The binder covers a mostly helical surface on a stress-response A/B barrel domain-containing protein from Bacillota. One helical stretch offers small alanine, glycine and serine residues followed by an arginine, and another adds a hydrophobic patch of leucine and valine.

Target sequence: MVKHIVLWKLKKAQSDNAAGIAASLRSRFKALLGIVDGLTAIDVGVNYNGGEYDLCLVADFTDKKAQEAYQTHPEHLKIKELVHQVICGRTSFDYEYTA

Starting nanobody (VHH): QVQLVESGGGLVQPGGSLRLSCVASGFTFSSNTIIIMGWFRQAPGKEREGLSRIFIDPSGYTSYSDSVKGRFTISRDNAKNTVYLQMNSLKPEDTAVYYCARTNGFSFSPSEFDYWGQGTQVTVSS

Folding the sequences together gives this model.
Amino acid sequence: MVKHIVLWKLKKAQSDNAAGIAASLRSRFKALLGIVDGLTAIDVGVNYNGGEYDLCLVADFTDKKAQEAYQTHPEHLKIKELVHQVICGRTSFDYEYTA
Amino acid sequence: QVQLVESGGGLVQPGGSLRLSCVASGFTFSSNTIIIMGWFRQAPGKEREGLSRIFIDPSGYTSYSDSVKGRFTISRDNAKNTVYLQMNSLKPEDTAVYYCARTNGFSFSPSEFDYWGQGTQVTVSS
Repeated sequence: MVKHIVLWKLKKAQSDNAAGIAASLRSRFKALLGIVDGLTAIDVGVNYNGGEYDLCLVADFTDKKAQEAYQTHPEHLKIKELVHQVICGRTSFDYEYTA
Repeated sequence: QVQLVESGGGLVQPGGSLRLSCVASGFTFSSNTIIIMGWFRQAPGKEREGLSRIFIDPSGYTSYSDSVKGRFTISRDNAKNTVYLQMNSLKPEDTAVYYCARTNGFSFSPSEFDYWGQGTQVTVSS
């Protein structure tokens, strides 16, 4: 099993729109369930507790190959294009785990 | 060419209701770009104020200004390329010209909206 965690910092002009942007991205990312092989869960949340980043994506995959295939999947790339329009910072963390 | 056309304005008694429509042309409500549509109003001698907005995507996320929350409802019909504003419990202070607008931005600020309709008059009077 693989956990994929991404944090996003929104552009300054977007900083008061976190809830709407998160709702839009969540809907689009959840639509990848059943389309991207090995994607087992995905969600997008708004940071309520301060700090540097505004949004978080958390995704689960069956293995590293599934997570790698996700990165280049055409439907994921469409969503990534939208993310790049609204963010100014990104960091990620991937780890393996046993279910 | 993007066009927005409002309709449904008119004269109404306090406590009454109206439904505004905004028909969009020159783009479709299904796109790979995040499109937000919103309703604004401008009363005589006042600045244009944002009332409500809707994300034109599968989320359908909506938000409202405090002045209209609970009384006004934004909705859409993708097949008709139309956004609606249901206005209930109307008050004399709701008298204004109402505008439909579109943006790829995410602010309620009028400066973030790229396209505007011509406006429709709403008058709340006894």

Residues are numbered sequentially along each chain, not by an antibody scheme. Every structure here is predicted, and every binding outcome is inferred from those predictions rather than measured. Each variant is made from and compared with the reference, the best design so far, which is initially the starting nanobody.

P58N in CDR2 and F106H in CDR3 together weaken predicted binding. In the reference, binder Pro58 only grazes target Ser27 and Arg28, while Phe106 lies against target Gln14, Asn17, Ile21 and Val86 and makes a backbone hydrogen bond to Asn17. The variant cannot be placed reliably on the target. A smaller, more polar histidine may suit Ile21 and Val86 poorly, but the two substitutions are not separated, and neither is kept.

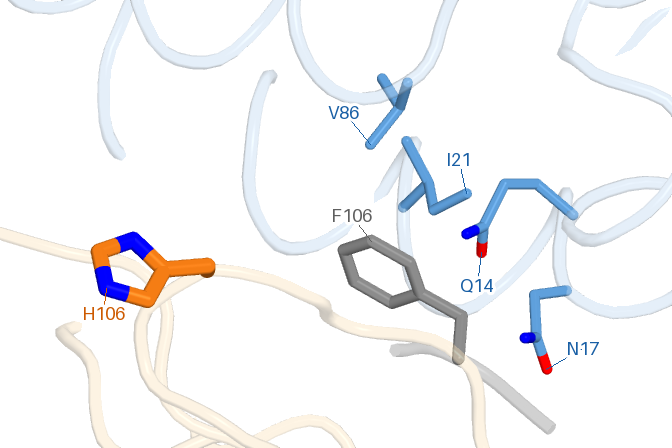
F106H is laid onto the earlier design's pose, with the old side chain in gray, the new one in orange and target Gln14, Asn17, Ile21 and Val86 in blue. Throughout, dashed lines are the polar contacts of just the one model drawn; some don't hold up in repeat predictions, and the text doesn't count them.

I35L in CDR1 leaves predicted affinity about the same. Neither isomer makes a lasting contact with the target, which probably explains why moving the side chain's branch matters little. Ile35 stays.

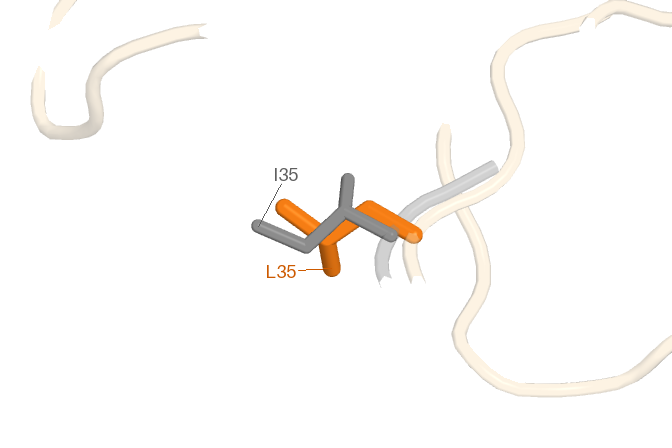
I35L is shown with no target residue near enough to draw.

With Y61H in CDR2, predicted affinity falls. Binder Tyr61 covers target Ala19, Gly20 and Ala23, whereas the histidine variant has no dependable pose. Such small residues leave a flat face on the helix, which a broad tyrosine ring plausibly covers better than an imidazole. Tyr61 is retained.

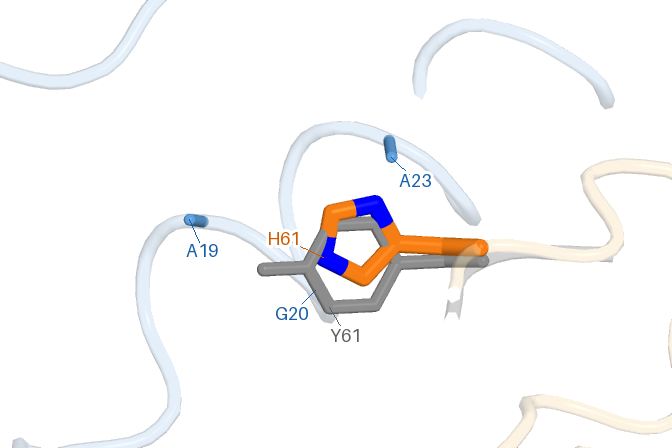
Y61H appears beside target Ala19, Gly20 and Ala23.

G105L in CDR3 is computed to be favorable and becomes part of the reference. Neither the glycine nor the leucine touches the target consistently, so direct contacts do not explain the gain. One possibility is that replacing a flexible glycine steadies the loop next to binder Phe106.

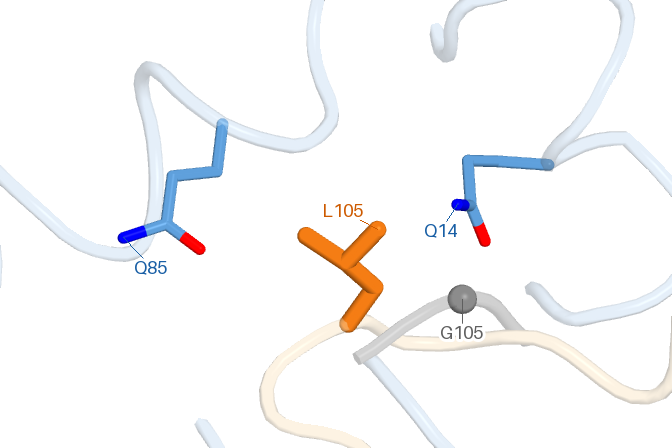
G105L is drawn with target Gln14 and Gln85.

Predicted binding is far weaker with F55L in CDR2. Binder Phe55 rests on target Gly20 and Ser24, one helical turn apart, and with leucine the binder's placement becomes uncertain. Hydrophobicity alone seems insufficient here, perhaps because a branched side chain cannot lie along the helix as a flat ring does. The reference keeps Phe55.

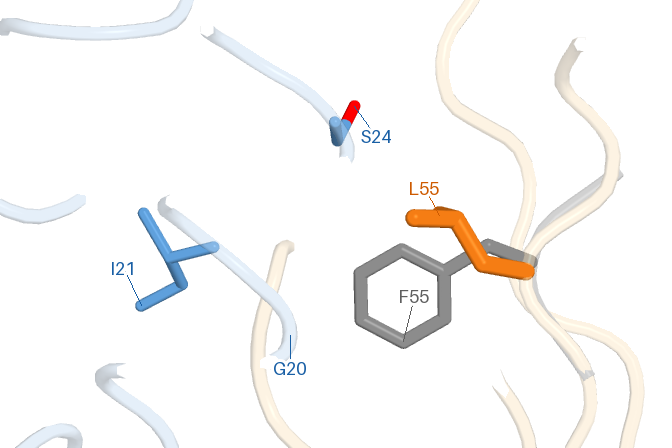
F55L is shown against target Gly20, Ile21 and Ser24.

F108T in CDR3 raises predicted affinity and is carried forward with Leu105. Binder Phe108 has no persistent target contact, and Thr108 just brushes target Asn17. A small polar residue may sit more easily near that amide, though so light a contact is a thin explanation.

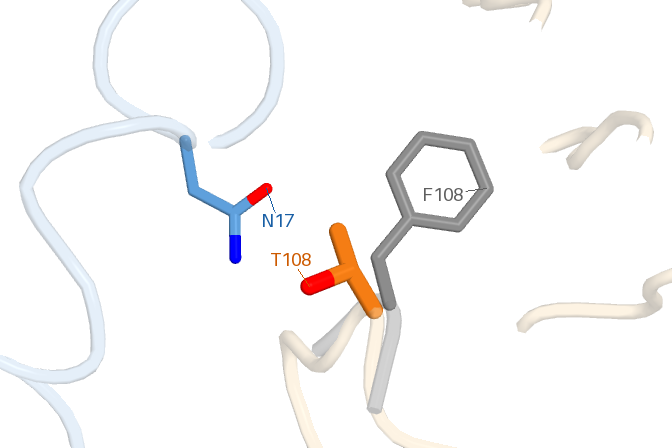
F108T is pictured near target Asn17.

S59N in CDR2 is computed to be unfavorable. Both side chains lie against target Ala23, but the binder shifts. Its Ile36, Phe55 and Leu105 gain contacts with target Asn17, Ile21 and Gln14, respectively. Meanwhile binder Ile34 leaves target Leu82, Asp57 loses its salt bridge to target Arg28, and Phe106 loses the backbone hydrogen bond it makes to target Gln14 in the current reference. The larger asparagine appears to force a poor trade, and Ser59 stays.

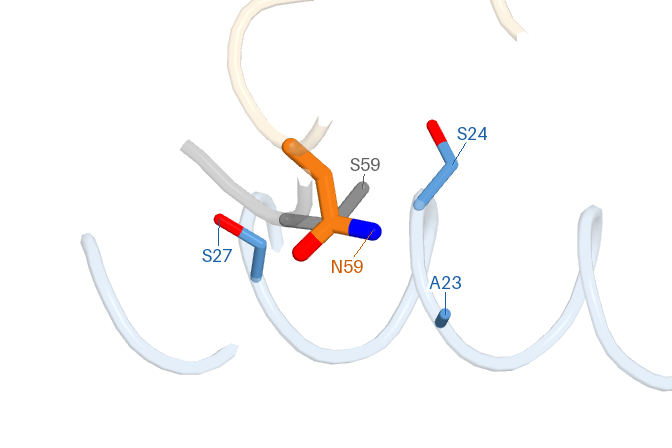
S59N is seen with target Ala23, Ser24 and Ser27.

When I34M in CDR1 accompanies S59N, predicted affinity falls steeply. The reference sets binder Ile34 against target Leu82 and Ser59 against target Ala23, while the variant yields no trustworthy pose. S59N alone costs less, which suggests that the long, flexible methionine adds to the harm, although I34M is not tested by itself. Both are dropped.

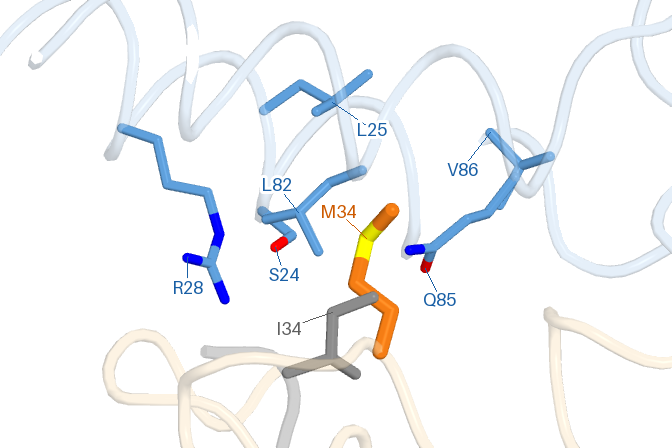
I34M is shown among target Ser24, Leu25, Arg28, Leu82, Gln85 and Val86.

D57G in CDR2 makes predicted binding much weaker. Binder Asp57 sits against target Ser24, hydrogen-bonds to it and forms a salt bridge with target Arg28. Glycine has no side chain to make these interactions, a likely reason the variant has no well-defined placement. Asp57 is kept.

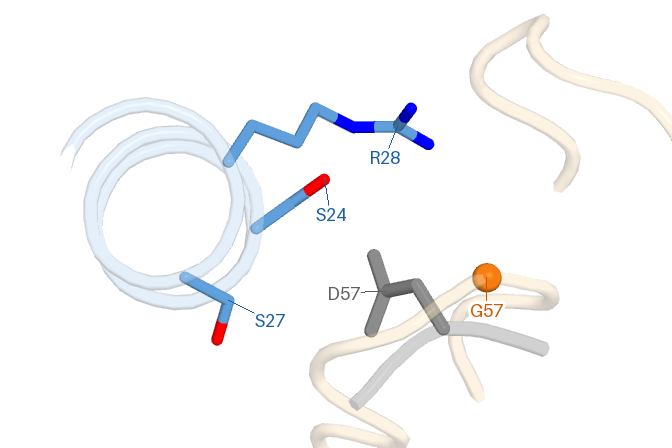
D57G appears with target Ser24, Ser27 and Arg28.

F55E is computed to be strongly unfavorable. The binder ring that covers target Gly20 and Ser24 gives way to a flexible, charged side chain, and no reliable complex emerges. Partly burying a carboxylate may carry its own cost, but the similar result with leucine points to loss of the ring as the shared problem. The reference is unchanged.

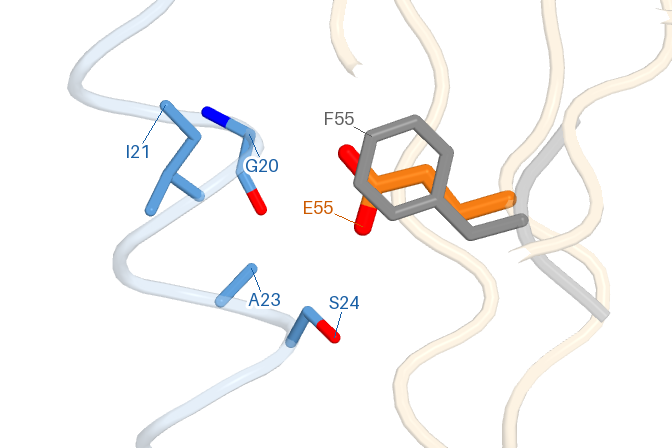
F55E is drawn beside target Gly20, Ile21, Ala23 and Ser24.

Pairing D57T with P58G lowers predicted affinity sharply. In the reference, binder Asp57 engages target Ser24 and Arg28, and Pro58 skims target Ser27. The variant's pose is uncertain. Threonine can hydrogen-bond but has no charge to pair with arginine, an explanation that fits D57G too, though added flexibility from Gly58 could contribute. Neither substitution is adopted.

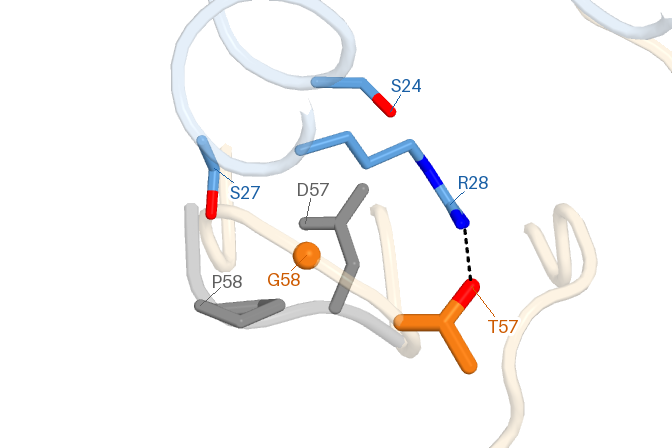
D57T and P58G are shown with target Ser24, Ser27 and Arg28.

Predicted affinity rises with I34L, which joins the reference. Like isoleucine, binder Leu34 nestles against target Leu82. The new contacts are in CDR3, where Leu105 now meets target Gln85 and Phe106 gains a backbone hydrogen bond to the same residue. Leucine's different branching may preserve the hydrophobic contact while letting CDR3 settle closer to that helix.

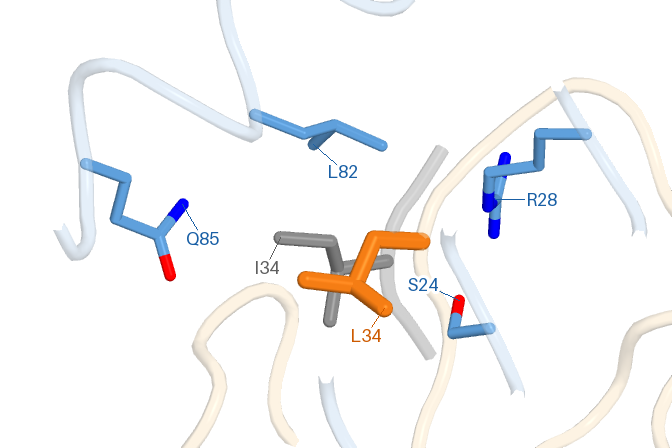
I34L is pictured with target Ser24, Arg28, Leu82 and Gln85.

F55Y and F106Y together strengthen predicted binding, and both enter the reference. Binder Tyr55 still covers target Gly20 and Ser24 and adds a hydrogen bond to Asn17. By this stage binder Phe106 lies against target Ile21, Ser24 and Val86, with backbone hydrogen bonds to Gln14 and Gln85. Tyr106 preserves all of this and adds a hydrogen bond to Ser24. Each new hydroxyl seems to find a polar partner without disturbing its ring, but the gain cannot be assigned to either substitution alone.

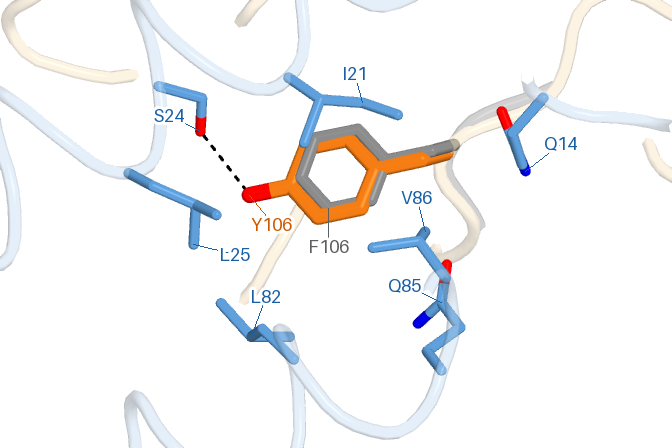
F106Y is shown among target Gln14, Ile21, Ser24, Leu25, Leu82, Gln85 and Val86.

P58G on its own is computed to be roughly neutral. Glycine, like proline, only skims target Ser27, and a backbone hydrogen bond gained between binder Ser59 and that serine brings no clear benefit. Pro58 stays. Although the reference has since changed, this tolerance suggests that D57T is the more damaging half of the earlier pair.

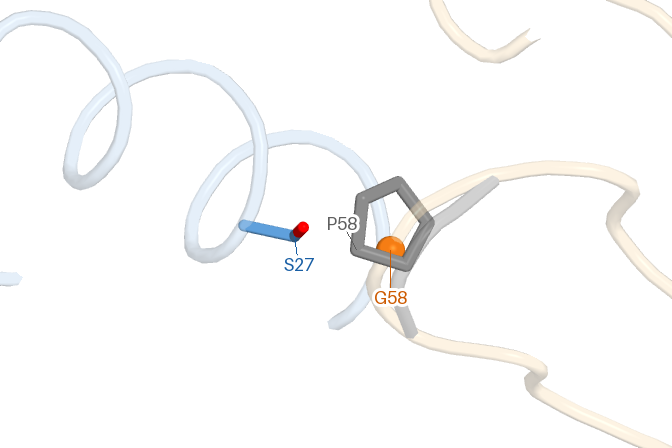
P58G is drawn next to target Ser27.

Predicted binding hardly changes with P110E in CDR3. Neither residue holds a contact with the target, so the added charge presumably has no partner there. The substitution is not carried forward.

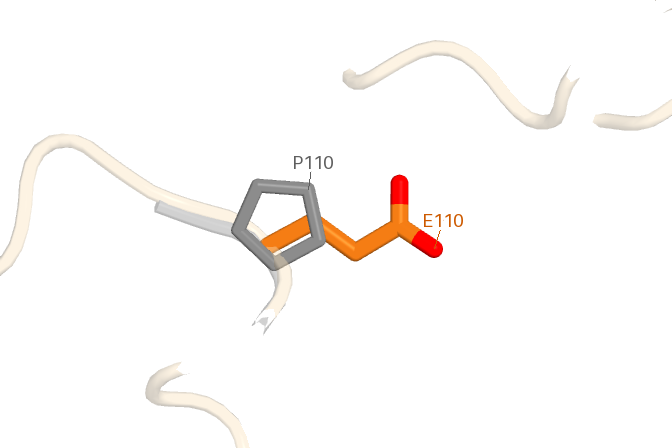
P110E appears with no target residue within drawing distance.

With F113Y in CDR3, predicted affinity holds about level. Neither ring engages the target steadily. Binder Tyr106 picks up a backbone hydrogen bond to target Asn17, but without evident advantage, and Phe113 remains.

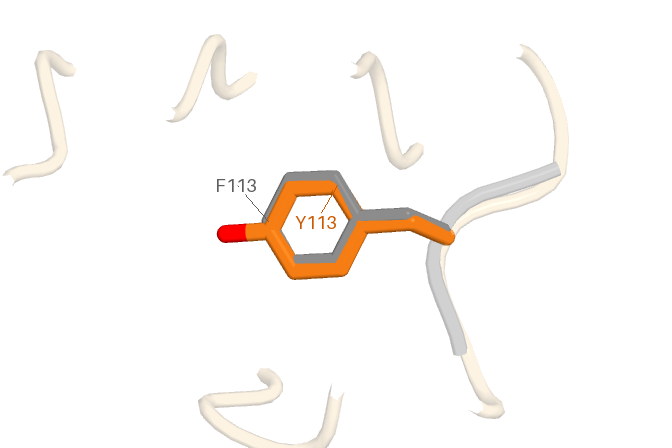
F113Y is shown without target residues, as none lies close by.

Combining P58G with E112D in CDR3 makes little difference to predicted binding. Binder Gly58 again brushes target Ser27, and Ser59 again gains its backbone hydrogen bond there. The acid at binder position 112 has no stable target contact at either length, and the reference stands.

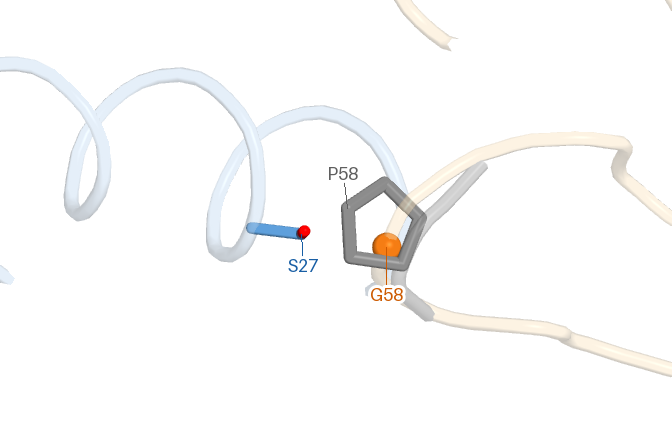
P58G, from the variant that also carries E112D, is seen beside target Ser27.

The best design overall carries I34L, F55Y, G105L, F106Y and F108T. Its predicted binding is far stronger than that of the starting nanobody, and its interface is modelled with confidence.

Final sequence: QVQLVESGGGLVQPGGSLRLSCVASGFTFSSNTLIIMGWFRQAPGKEREGLSRIYIDPSGYTSYSDSVKGRFTISRDNAKNTVYLQMNSLKPEDTAVYYCARTNLYSTSPSEFDYWGQGTQVTVSS

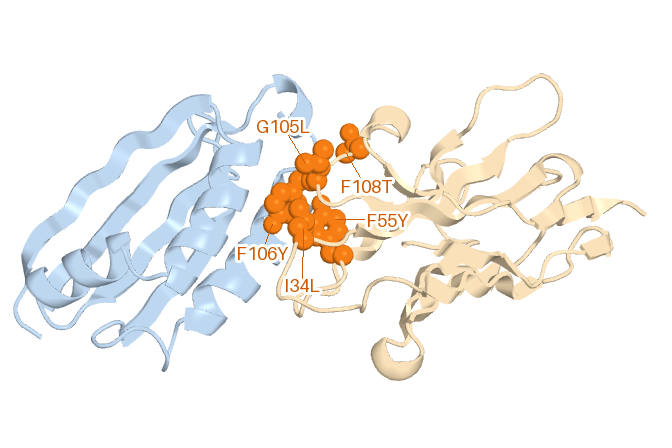
The whole final complex shows the target in pale blue and the binder in pale orange, with side chains that differ from the start as orange spheres.

Against this target, the predictions favor broad aromatic rings laid over the small residues of the helix. Binder position 55 covers target Gly20 and Ser24, Tyr61 covers Ala19, Gly20 and Ala23, and position 106 spans Ile21, Ser24 and Val86. Tyrosines at 55 and 106, taken together, are preferred to phenylalanines and add hydrogen bonds to target Asn17 and Ser24. The predictions also favor aspartate at binder position 57 to pair with target Arg28, a small serine at 59 against target Ala23, and leucine at 34 against target Leu82. Binder Ser31 and Thr33 add backbone hydrogen bonds to Arg28 in the final model. In CDR3, leucine at 105, which ends up against target Gln85, and threonine at 108 are favored for less clear reasons.

The computed results argue against replacing the ring at binder position 55 with an aliphatic or acidic side chain, removing the carboxylate at 57, or placing histidine at 61 or asparagine at 59. Met34, Asn58 and His106 are suspect, though each appears only alongside another substitution. Glycine at 58 and the substitutions tried at 35, 110, 112 and 113, all positions with little or no target contact, offer no clear predicted gain.